# Tuning a nanobody against an SMI1/KNR4 family protein

The target is an SMI1/KNR4 family protein from Pseudomonadota: MLIDDALRKFVESFQNSGEPLGVMKYSDTKLQADKIDLPLTGEILYFYDHLILEDGPFFGCNPWISIIERNRFKRILEGWDNNPEWKDSYIIFAECNGDVLFCDSSDLKSPVYGSVQMEMYKLTDSLSEFLIIYSKFIEVEQIEFGGDVTDDDFNPKPEYLSRIEEELNKNLSSKLYIDNFMYFFFG

The binder is a nanobody (VHH) that starts as: QVKLEESGGGSVQAGGSLRLSCAASGHTISGYMVGWFRQVPGKEREGVARIDIASGYRWYADSVRDRFTISQDNAKNTVYLQMNSLKLEDTAIYYCTLGSIRDYYRGENKRVWGQGTQVTVSS

Co-folded model of the target and the binder:
Amino acid sequence: MLIDDALRKFVESFQNSGEPLGVMKYSDTKLQADKIDLPLTGEILYFYDHLILEDGPFFGCNPWISIIERNRFKRILEGWDNNPEWKDSYIIFAECNGDVLFCDSSDLKSPVYGSVQMEMYKLTDSLSEFLIIYSKFIEVEQIEFGGDVTDDDFNPKPEYLSRIEEELNKNLSSKLYIDNFMYFFFG
Amino acid sequence: QVKLEESGGGSVQAGGSLRLSCAASGHTISGYMVGWFRQVPGKEREGVARIDIASGYRWYADSVRDRFTISQDNAKNTVYLQMNSLKLEDTAIYYCTLGSIRDYYRGENKRVWGQGTQVTVSS
Repeated sequence: MLIDDALRKFVESFQNSGEPLGVMKYSDTKLQADKIDLPLTGEILYFYDHLILEDGPFFGCNPWISIIERNRFKRILEGWDNNPEWKDSYIIFAECNGDVLFCDSSDLKSPVYGSVQMEMYKLTDSLSEFLIIYSKFIEVEQIEFGGDVTDDDFNPKPEYLSRIEEELNKNLSSKLYIDNFMYFFFG
Repeated sequence: QVKLEESGGGSVQAGGSLRLSCAASGHTISGYMVGWFRQVPGKEREGVARIDIASGYRWYADSVRDRFTISQDNAKNTVYLQMNSLKLEDTAIYYCTLGSIRDYYRGENKRVWGQGTQVTVSS
């Protein structure tokens, strides 16, 4: 999947995610932005060149993510620079309740990782794959289940988790990446 | 640490209304499921209503559907339960609870509970 198609699908999923917060819109033309003192290249550069982001875009519930705006890059990195495994090429582009999603901009495909308690878990070999997969999570939650994805005890329904794993298996060949996705987003 | 404080309980005649509040402190409710359970002493606790914050999904037990309404005020970090057409059977201690599925596979489904507020419905 090309990054522009993946990004358009991702923006559509934001619009279809129930009660999203903030603004996320796709721009056909490269945005005029202030200089960023971070090494954006490849797919993550395209992501920030073509997304209008305002007022802390936040969508989903089971799971949810918040998208990191350009003006938050410096603040979101506070504390991470003390991690000896953190590289200057890592770009935090989203977060979920204090855990971060970041990519490695040293690779033009911008492979995506999740971090829980400073441990890093690879999720996809490209940003475009991540964007498509998260868009599928929103479709399963909001369209297929109508938001009805947990039982009376706030535990995820087995049939919901089964559908999520099915979508991961369709999009990823690595059992490790599938397990890492499930760990990062569900627990 | 997240803390939940319920208020708005009390005594009311059957057919009346009460509004419960659950105020959260120590963390925003965004991204959480927040809801109400109730318990009659000596009986099992049962779910009443829940709102999944960012998604907007609302769930109600069959016994309260169409009489109770759950809502949120994110600016006040508070969830409300409007209880209309109250019945004797609605008499219970009502507990606010907050949870997330995100910690499910980590083996920590850490649900936070309030201290409870009494609702008494009389004839």

Residues are numbered sequentially along each chain, without an antibody scheme. The site includes the target's acidic loop from G146 to P156, its aromatic tail from M182 to G187, and a patch around E19, F58 and C61. All structures and binding effects described here are computed, and none is an experimental finding.

Each variant is compared with the template, the best design up to that point. The first template is the starting nanobody.

## CDR3 and the target's acidic loop and tail

The first variant combines I101->P and D103->G, and the result is a large predicted loss. In the template, the binder's I101 rests against the target's N62, P156 and F186, while D103 only grazes F186 and G187. The variant has no reliable modelled position on the target. Proline restricts a backbone and glycine loosens it, so either edit could disturb CDR3.

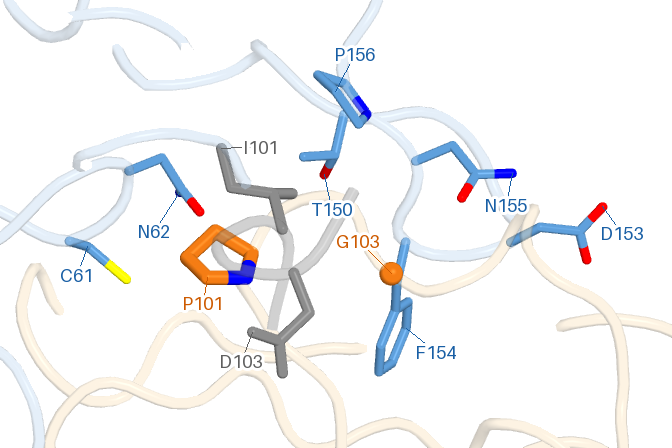
I101->P and D103->G, overlaid on the template's pose near the target's N62, F154 and P156, with old side chains gray, new ones orange and target residues blue. These views use one predicted model apiece and draw its polar contacts as dashes; only those that persist from model to model count as bonds in the text.

G99->E scores far below the template. The binder's G99 makes only glancing contact with the target's F154, and with glutamate there the model cannot place the nanobody with confidence. A plausible reading is that there is little room for a side chain, especially a negative one near the target's D153.

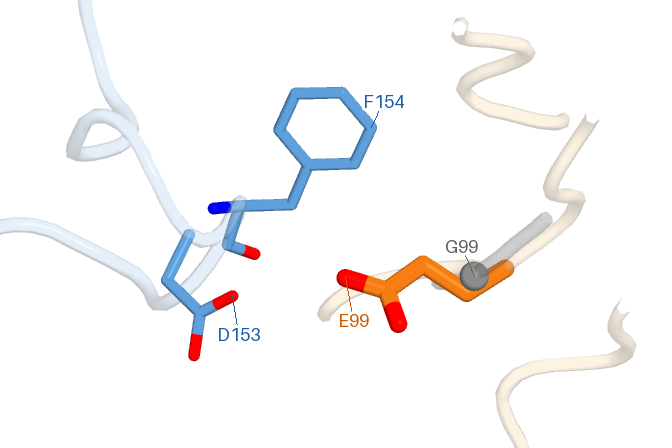
G99->E beside the target's D153 and F154.

Together, I101->F and D103->R are predicted to impair binding severely. A bulky ring replaces the isoleucine that meets the target's N62, P156 and F186, and the charge at binder position 103 is reversed. No dependable binding arrangement emerges, and this variant alone cannot show which edit is responsible.

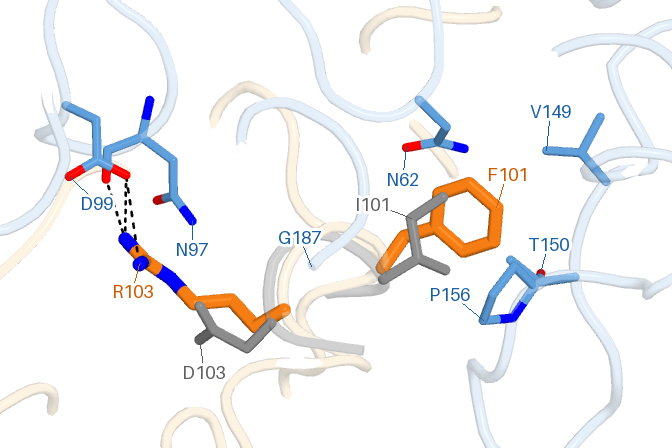
I101->F and D103->R with the target's N62, D99, T150, P156 and G187.

## The flanking contacts and the middle of CDR3

With R50->L and Y105->F, the nanobody is much less likely to bind, by the model. Its R50, in CDR2, hydrogen-bonds to the target's T150 and the backbone of D151, and lies against F154. Its Y105, in CDR3, contacts the target's M182, F186 and G187 and shares a backbone hydrogen bond with F186. Leucine cannot make arginine's side-chain bonds, whereas phenylalanine lacks only a hydroxyl. That makes the edit at position 50 the likelier cause, though the variant's placement is too uncertain to tell.

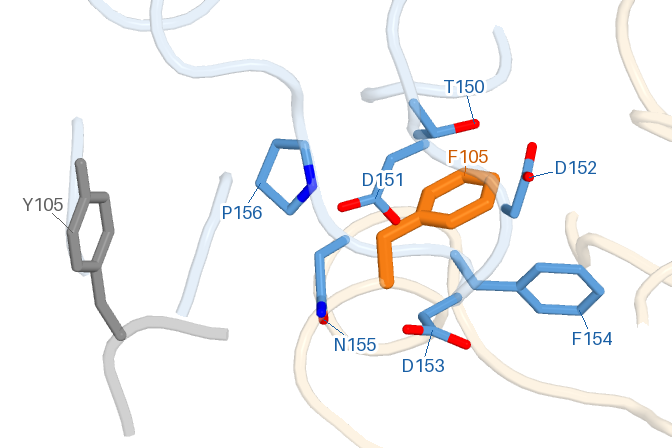
Y105->F, overlaid on the template's pose, with the target's T150 through P156.

I101->E paired with D103->P also brings a large predicted loss. Glutamate puts a charge where the binder's isoleucine meets the target's nonpolar P156 and F186, and proline constrains the loop at a position that hardly reaches the target. Either could explain why the model no longer settles on a bound arrangement.

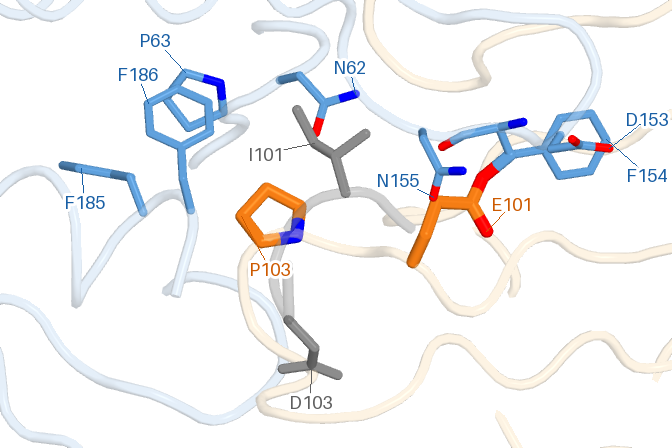
I101->E and D103->P near the target's N62, F154, F185 and F186.

The combination of Y57->L and R111->L falls far below the template in the prediction. The binder's Y57 lies over the target's G147 and D148 and hydrogen-bonds to D148. Its R111 rests against the target's D153 and F154 and bonds to the D153 backbone. The new complex is too uncertain to read, but both edits take hydrogen-bond donors away from an acidic loop, and leucine offers no substitute.

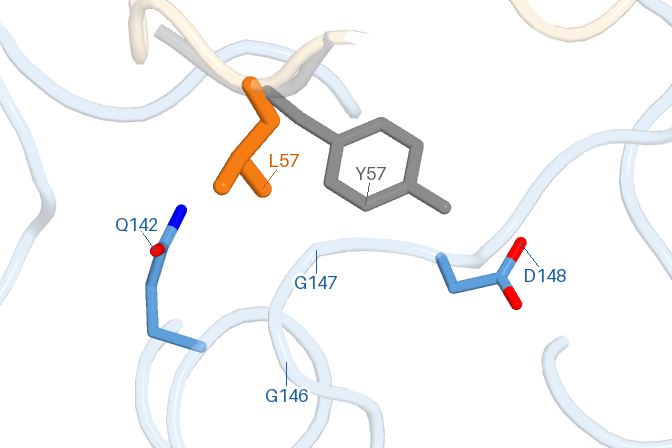
Y57->L, overlaid on the template's pose, beside the target's Q142, G146, G147 and D148.

## CDR1, CDR2 and their CDR3 neighbours

S30->Q with D52->S gives a predicted gain. In CDR1, serine contacts the target's F58, and the longer glutamine reaches L21 as well. In CDR2, aspartate sits against the target's C61, while the smaller serine just brushes C61, N62 and G147. Nearby, the binder's R50 trades its hydrogen bond to T150 for a salt bridge with the target's D152.

Broader contact could help, and so could removing a negative charge near an acidic surface, but neither edit can be credited alone. Both are carried forward in the new template.

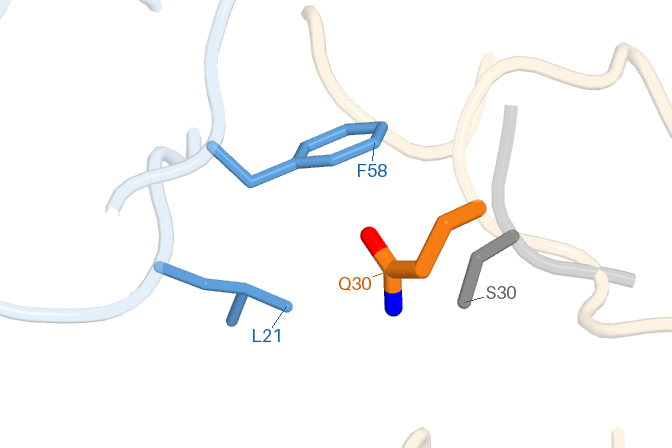
S30->Q next to the target's L21 and F58.

Y104->E is predicted to impair binding heavily. In this template the binder's Y104 leans on the target's P156, and with glutamate the model finds no convincing fit. Aromatic rings stack well on proline, so exchanging that flat surface for a negative charge probably removes a useful contact.

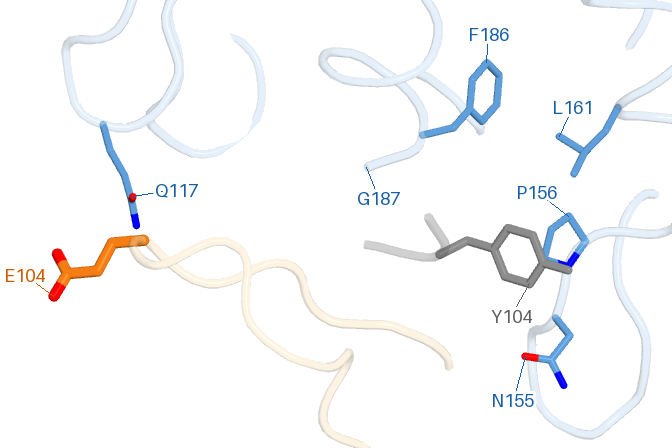
Y104->E, overlaid on the template's pose, near the target's N155, P156, L161 and F186.

A54->I, in CDR2, scores below the template. Alanine makes a backbone hydrogen bond with the target's E19 and contacts F58 and C61. Isoleucine keeps the bond and spreads across the target's L21, F58, F59 and G60, though it gives up C61. The wider contact brings no predicted benefit, perhaps because a branched side chain crowds this turn of the loop.

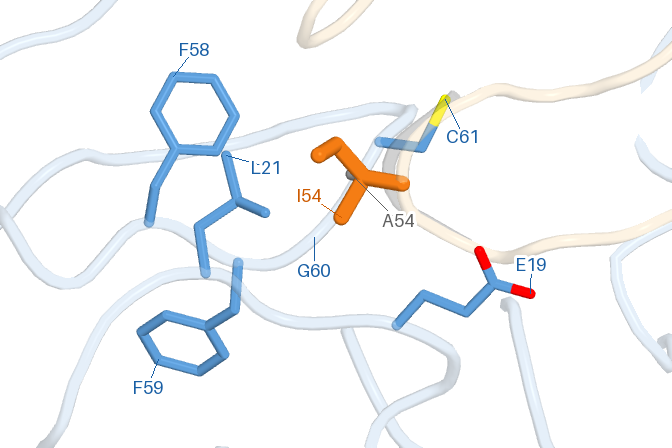
A54->I among the target's E19, L21, F58, F59, G60 and C61.

On its own, D103->P produces a large predicted loss. The binder's D103 only skims the target's G187, yet the variant cannot be positioned reliably, and so little contact does not explain that. Every variant that replaces this aspartate, whether with glycine, arginine or proline, fares very poorly, which suggests it helps shape CDR3. It also means those earlier pairs say little about their edits at position 101.

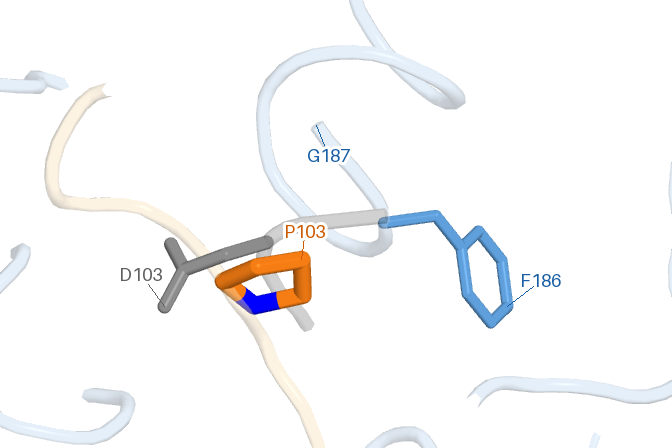
D103->P beside the target's F186 and G187.

R50->L, now without a partner edit, leaves the nanobody far less likely to bind, by the model. The template's arginine forms a salt bridge with the target's D152 and lies against F154. Leucine is nonpolar enough for the ring but cannot pair with the acid, and no trustworthy complex results. This supports the inference that position 50 needs polar contact with the acidic loop, and the earlier loss alongside Y105->F need not involve the tyrosine.

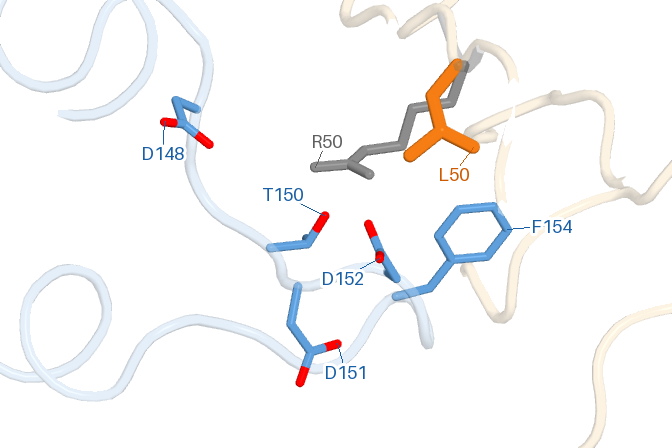
R50->L, overlaid on the template's pose, with the target's D148, T150, D151, D152 and F154.

R58->K together with I101->F is a predicted loss. In CDR2, arginine is only marginally in contact with the target's E19, and lysine finds no lasting partner. In CDR3, phenylalanine keeps isoleucine's contacts with the target's N62, T150 and P156 and adds V149, N155, Y160 and F186.

Elsewhere, the binder's F37 reaches the target's F154, Y57 reaches G146, and R50 regains its bond to T150. However, the binder's R111 loses a salt bridge with D153 and its Q72 loses a hydrogen bond to E19. The ring evidently can be accommodated, but the rearrangement may cost more than it returns. The two edits' shares cannot be separated.

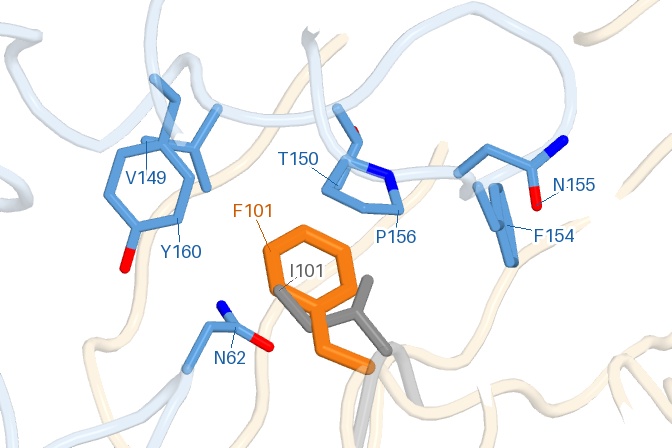
I101->F surrounded by the target's N62, V149, T150, P156 and Y160.

## The CDR2 turn and the target's E19 and C61

A54->G is predicted to improve binding. Glycine keeps the backbone hydrogen bond to the target's E19 while giving up alanine's contacts with F58 and C61. The binder's R106 gains a hydrogen bond to the backbone of the target's G187, and its Q72 loses the one to E19.

With isoleucine scoring below alanine and glycine above it, the position seems to favor minimal bulk, possibly because the turn can then adopt an easier backbone shape. The edit joins the template.

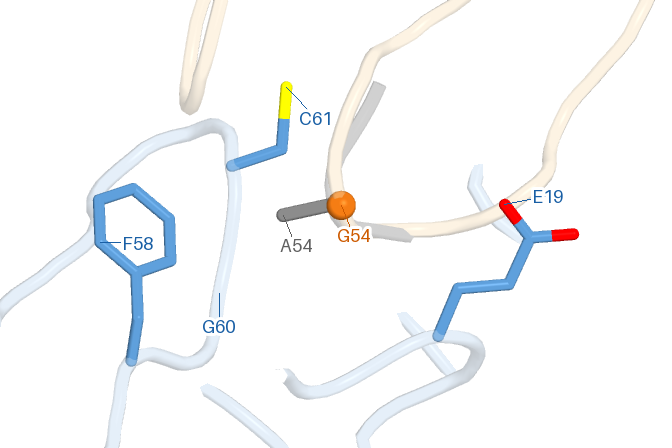
A54->G near the target's E19, F58, G60 and C61.

S55->L makes binding less likely, by the model. The binder's serine sits loosely among the target's S17, G18, E19, C61, E141 and Q142. Leucine presses more firmly on C61, E141, Q142 and G147, and the binder's W59 picks up contact with D152.

Across the interface, though, the binder's Y105 loses its contact with the target's M182 and its backbone bond to F186, and R106 loses its new bond to G187. Extra bulk in this largely polar spot may shift the nanobody enough to loosen CDR3 from the tail.

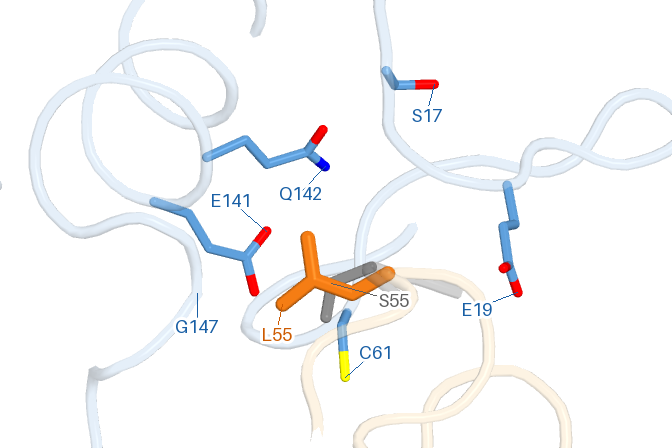
S55->L with the target's S17, E19, C61, E141, Q142 and G147.

## CDR3 and the target's D99 and G187

R102->S scores about level with the template. The binder's arginine contacts the target's C96, forms a salt bridge with D99, and hydrogen-bonds to the backbone of F184. Serine retains only the backbone-to-backbone bond with G187. The binder's Y105 gains a backbone bond to G187 as R106 loses one.

The contacts do not explain why shedding so much matters so little, although the backbone pairing may count for more here than the side chain. With no predicted gain, the template keeps R102.

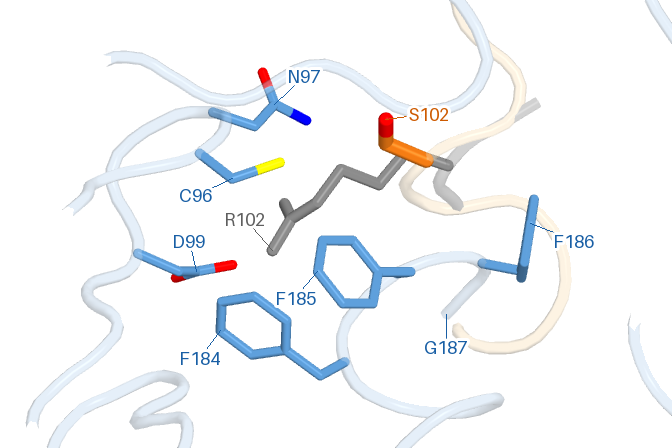
R102->S beside the target's C96, D99, F184 and G187.

## What the target wants from a binder

The best design carries S30->Q, D52->S and A54->G. It scores far above the starting nanobody, and its predicted interface is moderately confident.

Its sequence is: QVKLEESGGGSVQAGGSLRLSCAASGHTIQGYMVGWFRQVPGKEREGVARISIGSGYRWYADSVRDRFTISQDNAKNTVYLQMNSLKLEDTAIYYCTLGSIRDYYRGENKRVWGQGTQVTVSS

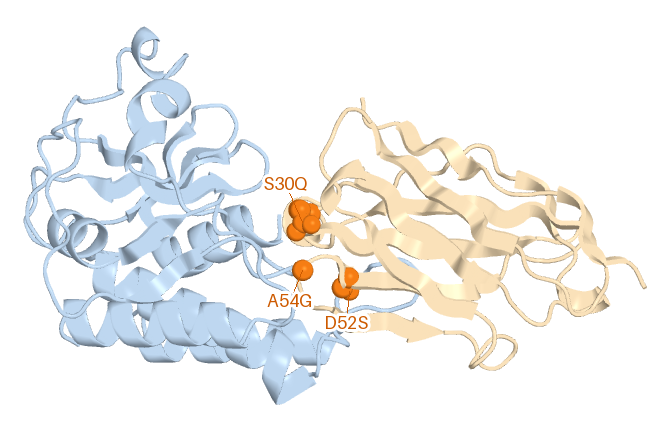
The whole final complex, with the target pale blue, the binder pale orange and the side chains that differ from the start as orange spheres.

Along the target's acidic loop, the predictions favor positive charges and hydrogen-bond donors. The clearest case is the binder's R50, paired with the target's D152. Binder residues Y57 and R111 meet D148 and D153, although they were only tested together.

At the target's P156 and tail, the favored design offers nonpolar surface and backbone hydrogen bonds through I101, Y104, Y105 and R106. The predictions favor keeping the ring at 104, glycine at 99 and aspartate at 103, even though the last two scarcely reach the target. Position 102 tolerates serine.

Near the target's E19, F58 and C61, the predictions favor a compact CDR2, with glycine at 54 and serine at 55. Glutamine at 30 and serine at 52 are favored as a pair. They argue against bulk in the CDR2 turn, glutamate at 99 or 104, proline at 103, and leucine in place of R50.